Engineer: The surface to be covered is a patch of helix, strands and loops on a VRR-NUC domain-containing protein, and the design is a 90-residue minibinder.

The target sequence is: MATKEGRVQKYAKERFEALGGLVRKLSYEGRSGAPDLLVILPRGVIWFVEVKKDENTKPDPHQLREHERFRKRGANVFVVGSFKQVDKLIEHYYI

The starting binder is: SELKSFTLILLAKLIRGLSKYVTTKEGFDVLVEIVDNILKNMSTPQGVLNAFDDAKQLVKDSNFPEKDKKKMLKIIEKLKEEFKKEMIDN

Analyst: Every structure and outcome here comes from a model's prediction, not from an experiment.

Engineer: Does S5L make it a better binder?

Analyst: Yes, a far better one by prediction, and it becomes the current lead. With Ser5 in its first helix, the binder cannot be placed reliably. Leu5 rests against the target's helical Arg69 and Phe70, probably supplying a nonpolar surface for the aromatic ring and the arginine's carbon chain that serine lacks.

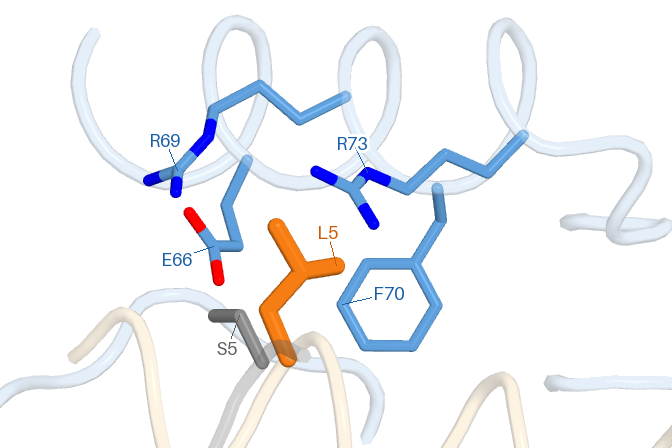
S5L is shown with the old side chain gray, the new one orange, and target Glu66, Arg69, Phe70 and Arg73 blue. Throughout, dashed lines are the polar contacts of just the one model drawn; the description keeps to bonds found in a majority of the models.

Engineer: Estimate whether adding E2Y/L5I/L8R/I9H improves, impairs or maintains binding.

Analyst: It likely impairs it severely, so the lead stays. No dependable pose remains. In the lead, binder Glu2 forms a salt bridge with target Arg69, while binder Leu5, Leu8 and Ile9 all meet target Phe70. Charge and polarity may disrupt that nonpolar cluster, but no single replacement can be blamed.

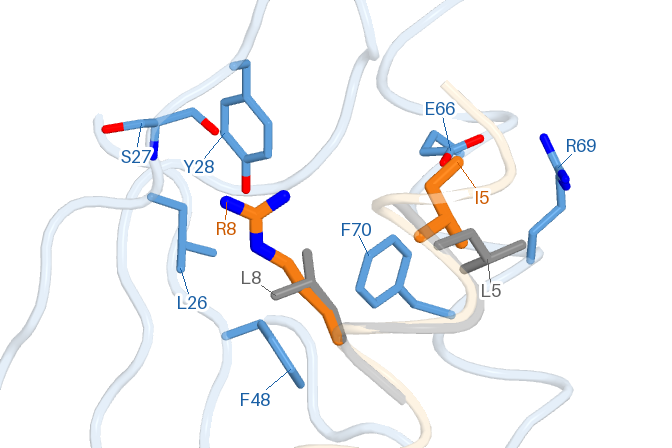
L8R and L5I are laid onto the lead's pose near target Leu26, Phe48, Arg69 and Phe70.

Engineer: Is binding better after S43D, or not?

Analyst: It's predicted to be worse, and the mutant is dropped. Neither serine nor aspartate at this binder loop position keeps in touch with the target, so the contacts don't explain the loss.

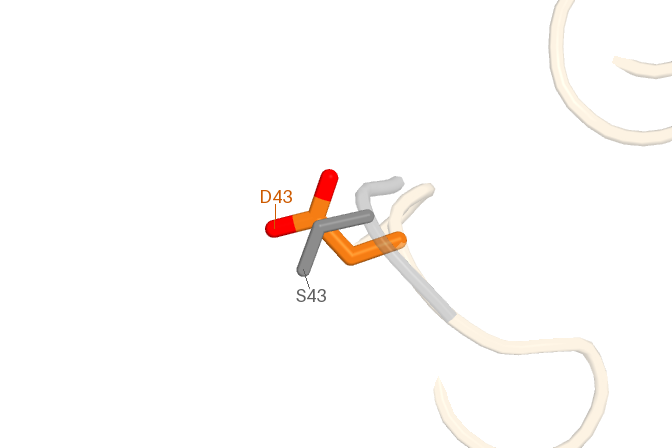
S43D is shown with no target residue close enough to draw.

Engineer: If we swap in L39I, does the binder hold on any differently?

Analyst: Yes, its modelled hold is much weaker, so Leu39 stays. Both side chains reach target Arg24 from the second helix, but binder Phe6 loses contact with target Arg73. Isoleucine is just as large and nonpolar but branches nearer the backbone, which suggests that shape matters here.

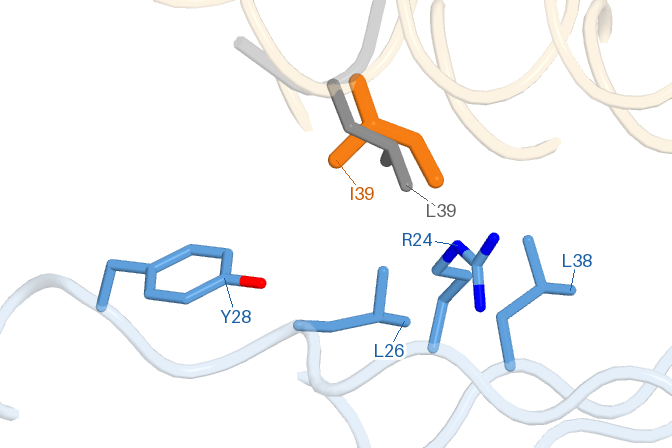
L39I appears beside target Arg24, Leu26, Tyr28 and Leu38.

Engineer: Does K67S reduce the hold?

Analyst: No, the predicted hold becomes firmer, and this mutant is now the current lead. Position 67, in the binder's fourth helix, has no lasting target contact before or after, so the reason is unclear.

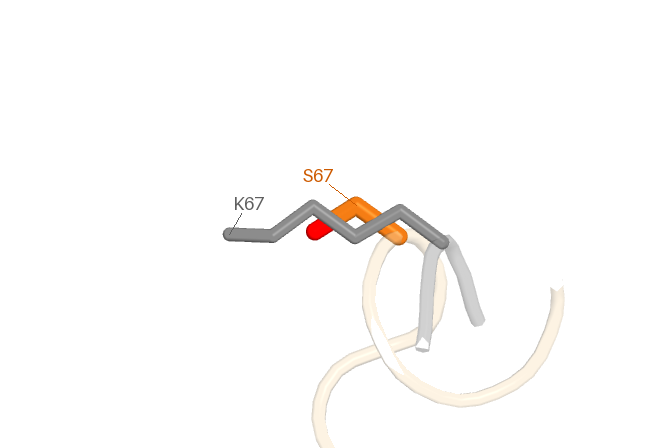
K67S is shown without any nearby target residue.

Engineer: Does K56M make a better binder?

Analyst: No, a worse one by prediction, and Lys56 is retained. The replacement removes a charge from the third helix, but neither residue steadily engages the target, leaving the decline unexplained.

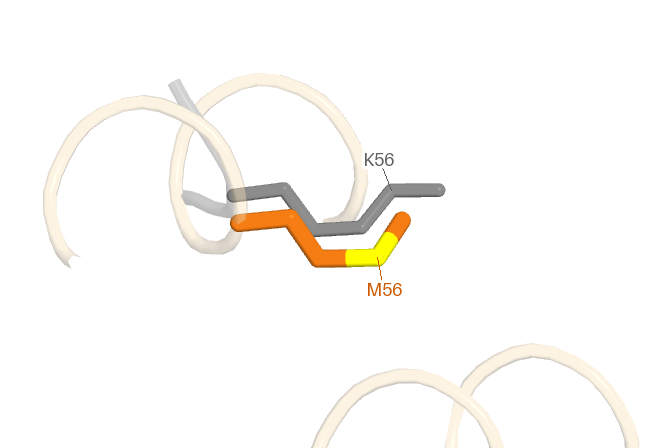
K56M is shown with no target residue in drawing range.

Engineer: What is your estimate for K4I/I38V?

Analyst: It likely improves binding, and both replacements enter the current lead. In the first helix, Lys4 lies against target Ala34, whereas Ile4 meets target Tyr28, a loop residue whose ring plausibly suits a nonpolar partner. Binder position 38, in the second helix, has no steady contact either way, but neighboring Leu39 gains target Leu26. The two replacements' contributions cannot be separated.

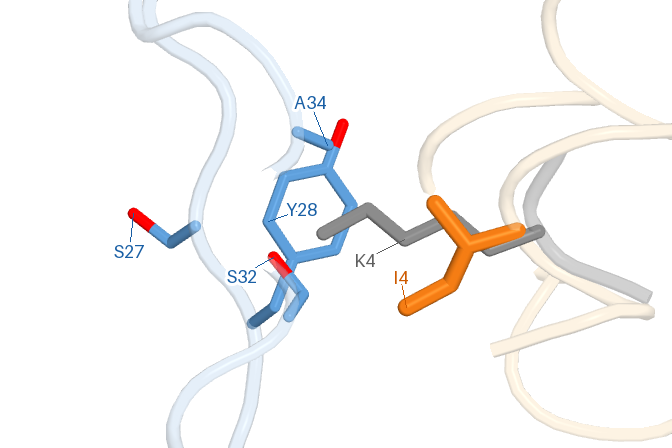
K4I appears with target Ser27, Tyr28, Ser32 and Ala34.

Engineer: Is binding better after A12V?

Analyst: Not better; it's computed to be about the same, and the lead stands. Alanine and valine both sit against the target's strand residues Ile46 and Phe48 from the first helix, while binder Leu8 loses target Leu26. The extra bulk seems tolerated without a net benefit.

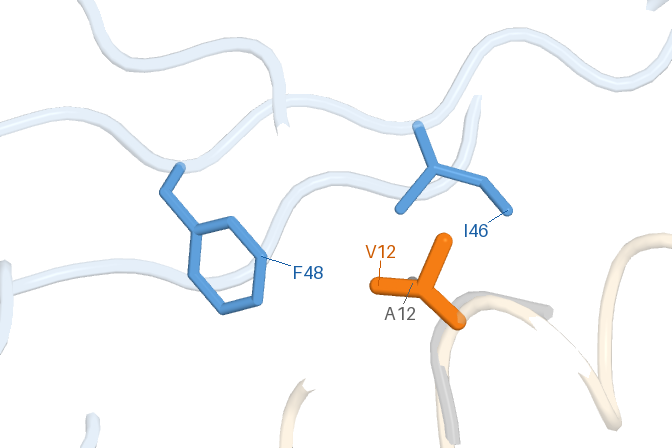
A12V is shown beside target Ile46 and Phe48.

Engineer: With S1Q/E2V/F28L/L39F swapped in, does the binder hold on differently?

Analyst: Yes, it's expected to lose much of its hold, so none of these is kept. The mutant has no reliable placement. In the lead, Ser1 hydrogen-bonds to target Arg69, Glu2 pairs with the same arginine, Phe28 grazes target Leu22, and Leu39 fits against target Arg24 and Leu26. Lost polar contacts or crowding at position 39 could each contribute.

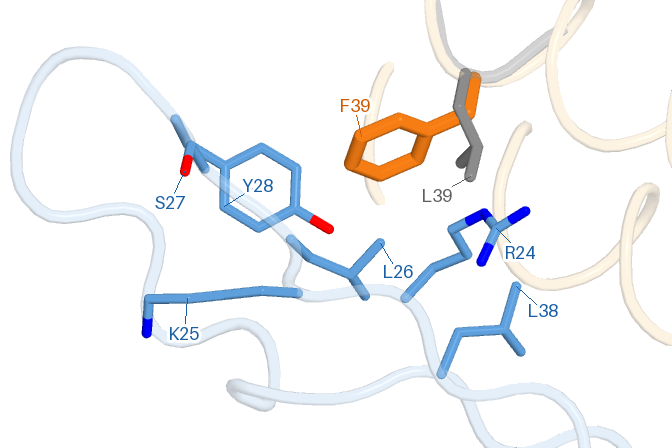
L39F is laid onto the lead's pose near target Arg24, Leu26, Tyr28 and Leu38.

Engineer: Does A12V/E66D weaken the hold?

Analyst: No, the predicted hold is essentially unaffected, and the lead is unchanged. Val12 keeps alanine's partners, target Ile46 and Phe48. Binder position 66, in the fourth helix, makes no consistent contact with either acidic side chain. Binder Phe6 loses target Arg73 here too, so that contact appears dispensable.

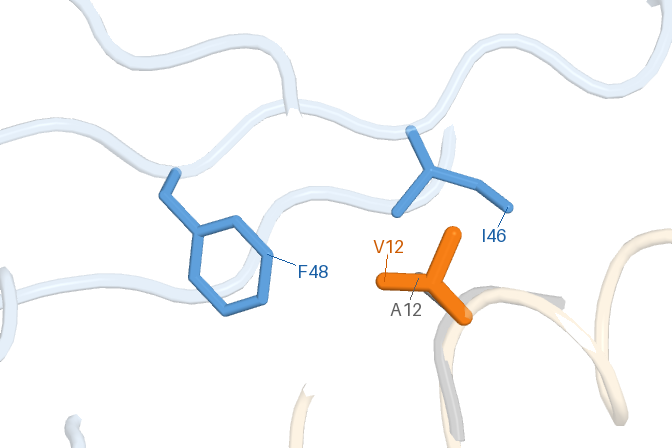
A12V, from the A12V/E66D mutant, appears with target Ile46 and Phe48.

Engineer: Does V30T make this a better binder?

Analyst: No, it's modelled as much the same and isn't adopted. Threonine resembles valine in shape but carries a hydroxyl, and neither has a steady target partner at this second-helix position.

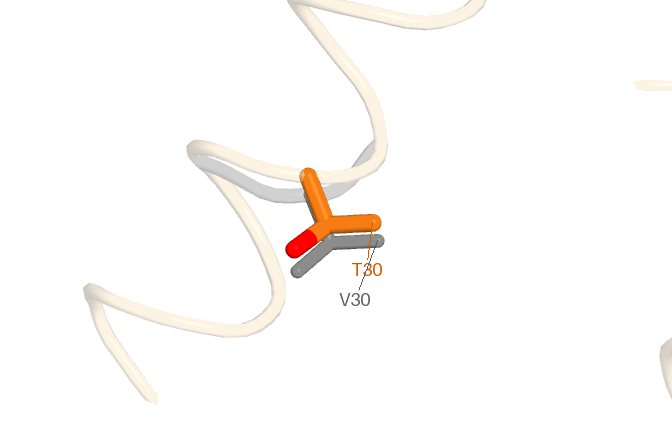
V30T is shown with no target residue near enough to include.

Engineer: Would E2Y/I15V improve, impair or maintain binding?

Analyst: It's predicted to impair it greatly, so the lead stays. Glu2's salt bridge with target Arg69 gives way to a tyrosine that only brushes target Arg73. Further along the first helix, the smaller Val15 retains isoleucine's partners, target Ile40 and Ile46. Binder Met42 gains target Tyr28 as binder Leu8 loses it, and binder Phe6 loses target Arg73. The missing charge pair is a plausible cause, though it isn't isolated.

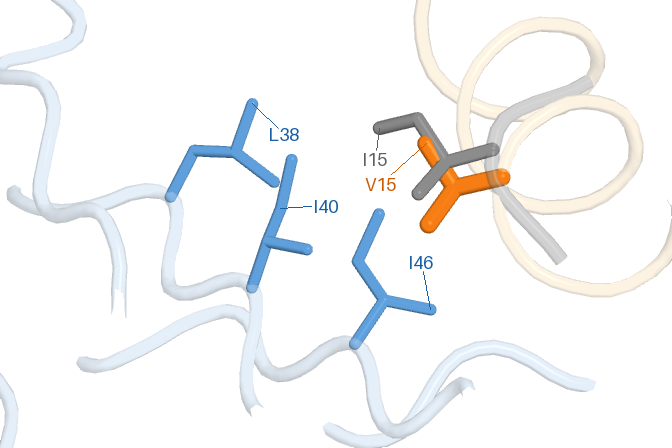
I15V appears beside target Leu38, Ile40 and Ile46.

Engineer: Is binding better after E2D/L5Y, or not?

Analyst: It's far worse in the prediction, and the mutant is discarded. Asp2 preserves the salt bridge to target Arg69. Tyr5 still meets target Arg69 and Phe70 and adds a hydrogen bond to that arginine's backbone, but lacks leucine's contact with target Arg73. The larger ring or the shorter acid may fit poorly; an added hydrogen bond doesn't guarantee a gain.

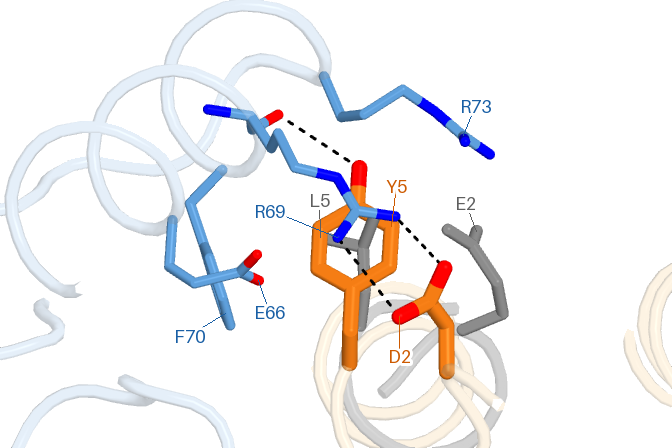
L5Y and E2D appear with target Glu66, Arg69, Phe70 and Arg73.

Engineer: If we swap in L39E, does the hold change?

Analyst: Yes, the computed hold falls sharply, and leucine remains. Leu39 lies against target Arg24 and Leu26, whereas the glutamate mutant finds no convincing pose. An acid might look attractive beside arginine, but this result and the isoleucine one suggest that the site needs leucine's particular nonpolar shape.

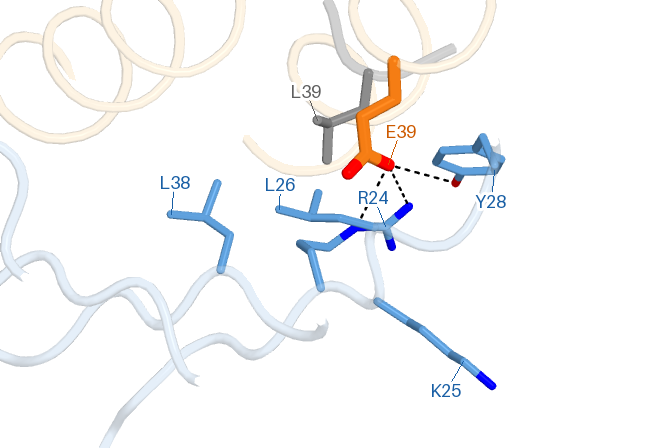
L39E is shown near target Arg24, Leu26, Tyr28 and Leu38.

Engineer: Does L5S reduce how well the binder holds on?

Analyst: Yes, the predicted hold is greatly reduced, so Leu5 stays. Restoring the original serine removes the side chain that spans target Arg69, Phe70 and Arg73, and the pose becomes uncertain again. The replacements adopted since S5L apparently cannot compensate.

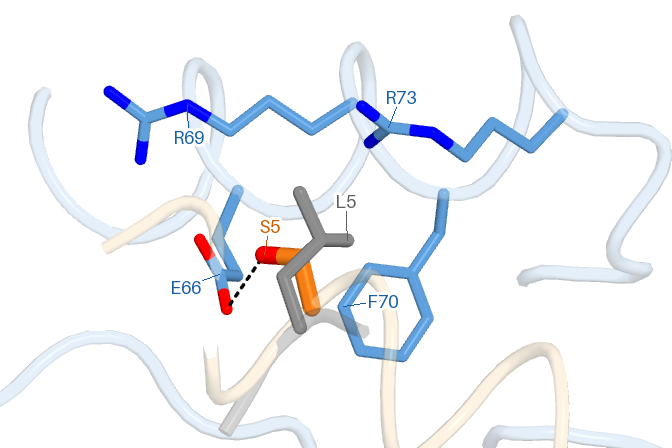
L5S is shown beside target Glu66, Arg69, Phe70 and Arg73.

Engineer: Does R16I/V32S/D36Q/L39G make a better binder?

Analyst: No, a far worse one by prediction, and it is set aside. No trustworthy pose emerges. In the lead, Arg16 touches target Ile46, Val32 meets target Leu22, Asp36 forms a salt bridge with target Arg24, and Leu39 covers target Arg24 and Leu26. The mutant strips charge and nonpolar surface from the second helix, and glycine can destabilize helices, so several causes are possible.

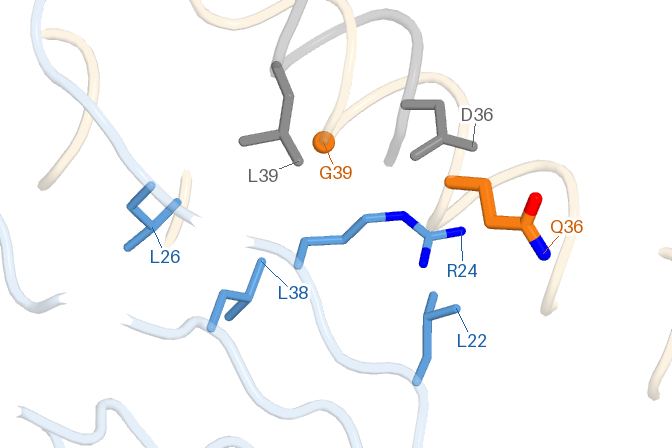
L39G and D36Q appear with target Leu22, Arg24, Leu26 and Leu38.

Engineer: Estimate the effect of A12V/F28Y/V30T/V35I.

Analyst: It likely improves binding, and the mutant becomes the current lead. Val12 keeps target Ile46 and Phe48, and Thr30 still has no steady partner. In the second helix, binder Tyr28 skims target Leu22, as phenylalanine does. Val35's packing against target Ile40 becomes light contact from Ile35 with target Leu22 and Ile40, and binder Leu8 loses target Leu26. A12V and V30T are each neutral alone, which points to F28Y, V35I or the combination, but the contacts don't explain the gain.

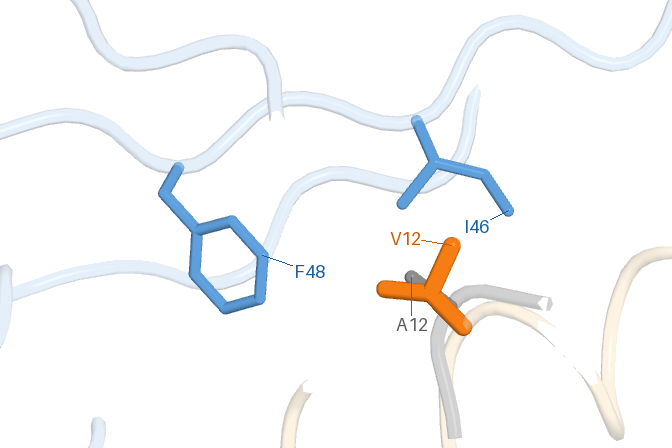
A12V, from the A12V/F28Y/V30T/V35I mutant, appears beside target Ile46 and Phe48.

Engineer: Which design is best overall?

Analyst: That one, which carries K4I/S5L/A12V/F28Y/V30T/V35I/I38V/K67S. It is predicted to bind far better than the start, with a confidently modelled interface.

Its sequence is: SELILFTLILLVKLIRGLSKYVTTKEGYDTLVEIIDNVLKNMSTPQGVLNAFDDAKQLVKDSNFPESDKKKMLKIIEKLKEEFKKEMIDN

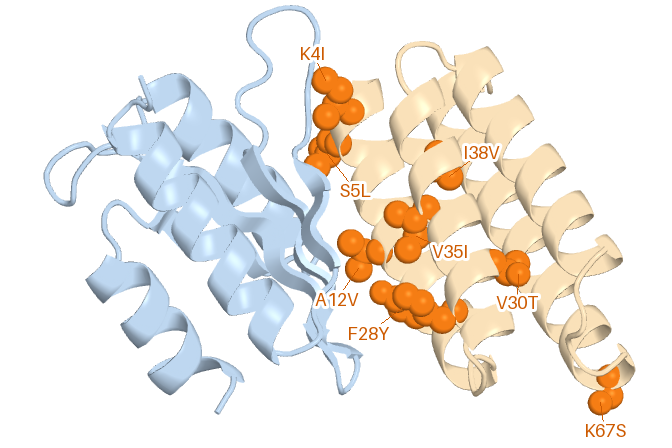
The final complex shows the target in pale blue, the binder in pale orange, and side chains that differ from the start as orange spheres.

Engineer: What does this target want from a binder?

Analyst: The predictions favor a largely nonpolar face built from two helices. The clearest preferences are leucine at binder position 5, against target Arg69, Phe70 and Arg73, and leucine at 39, against target Arg24 and Leu26.

The favored design extends that face with Ile4 on target Tyr28, Leu8 on target Tyr28, Phe48 and Phe70, and Ile9 on target Arg73. Binder Val12, Ile15 and Arg16 cover the strand surface around target Ile46, and alanine serves about as well at 12. Two binder acids, Glu2 and Asp36, pair with target Arg69 and Arg24 respectively. Apart from position 12, these positions change only in combinations, so their individual importance is less certain.

The predictions disfavor serine at 5 and isoleucine or glutamate at 39, along with combinations that remove those acids, make the nonpolar face polar, or put aromatic rings in place of the two key leucines. Away from the interface they favor Ser67 and disfavor Asp43 and Met56 in the binder, so a position without target contacts is not automatically free to change.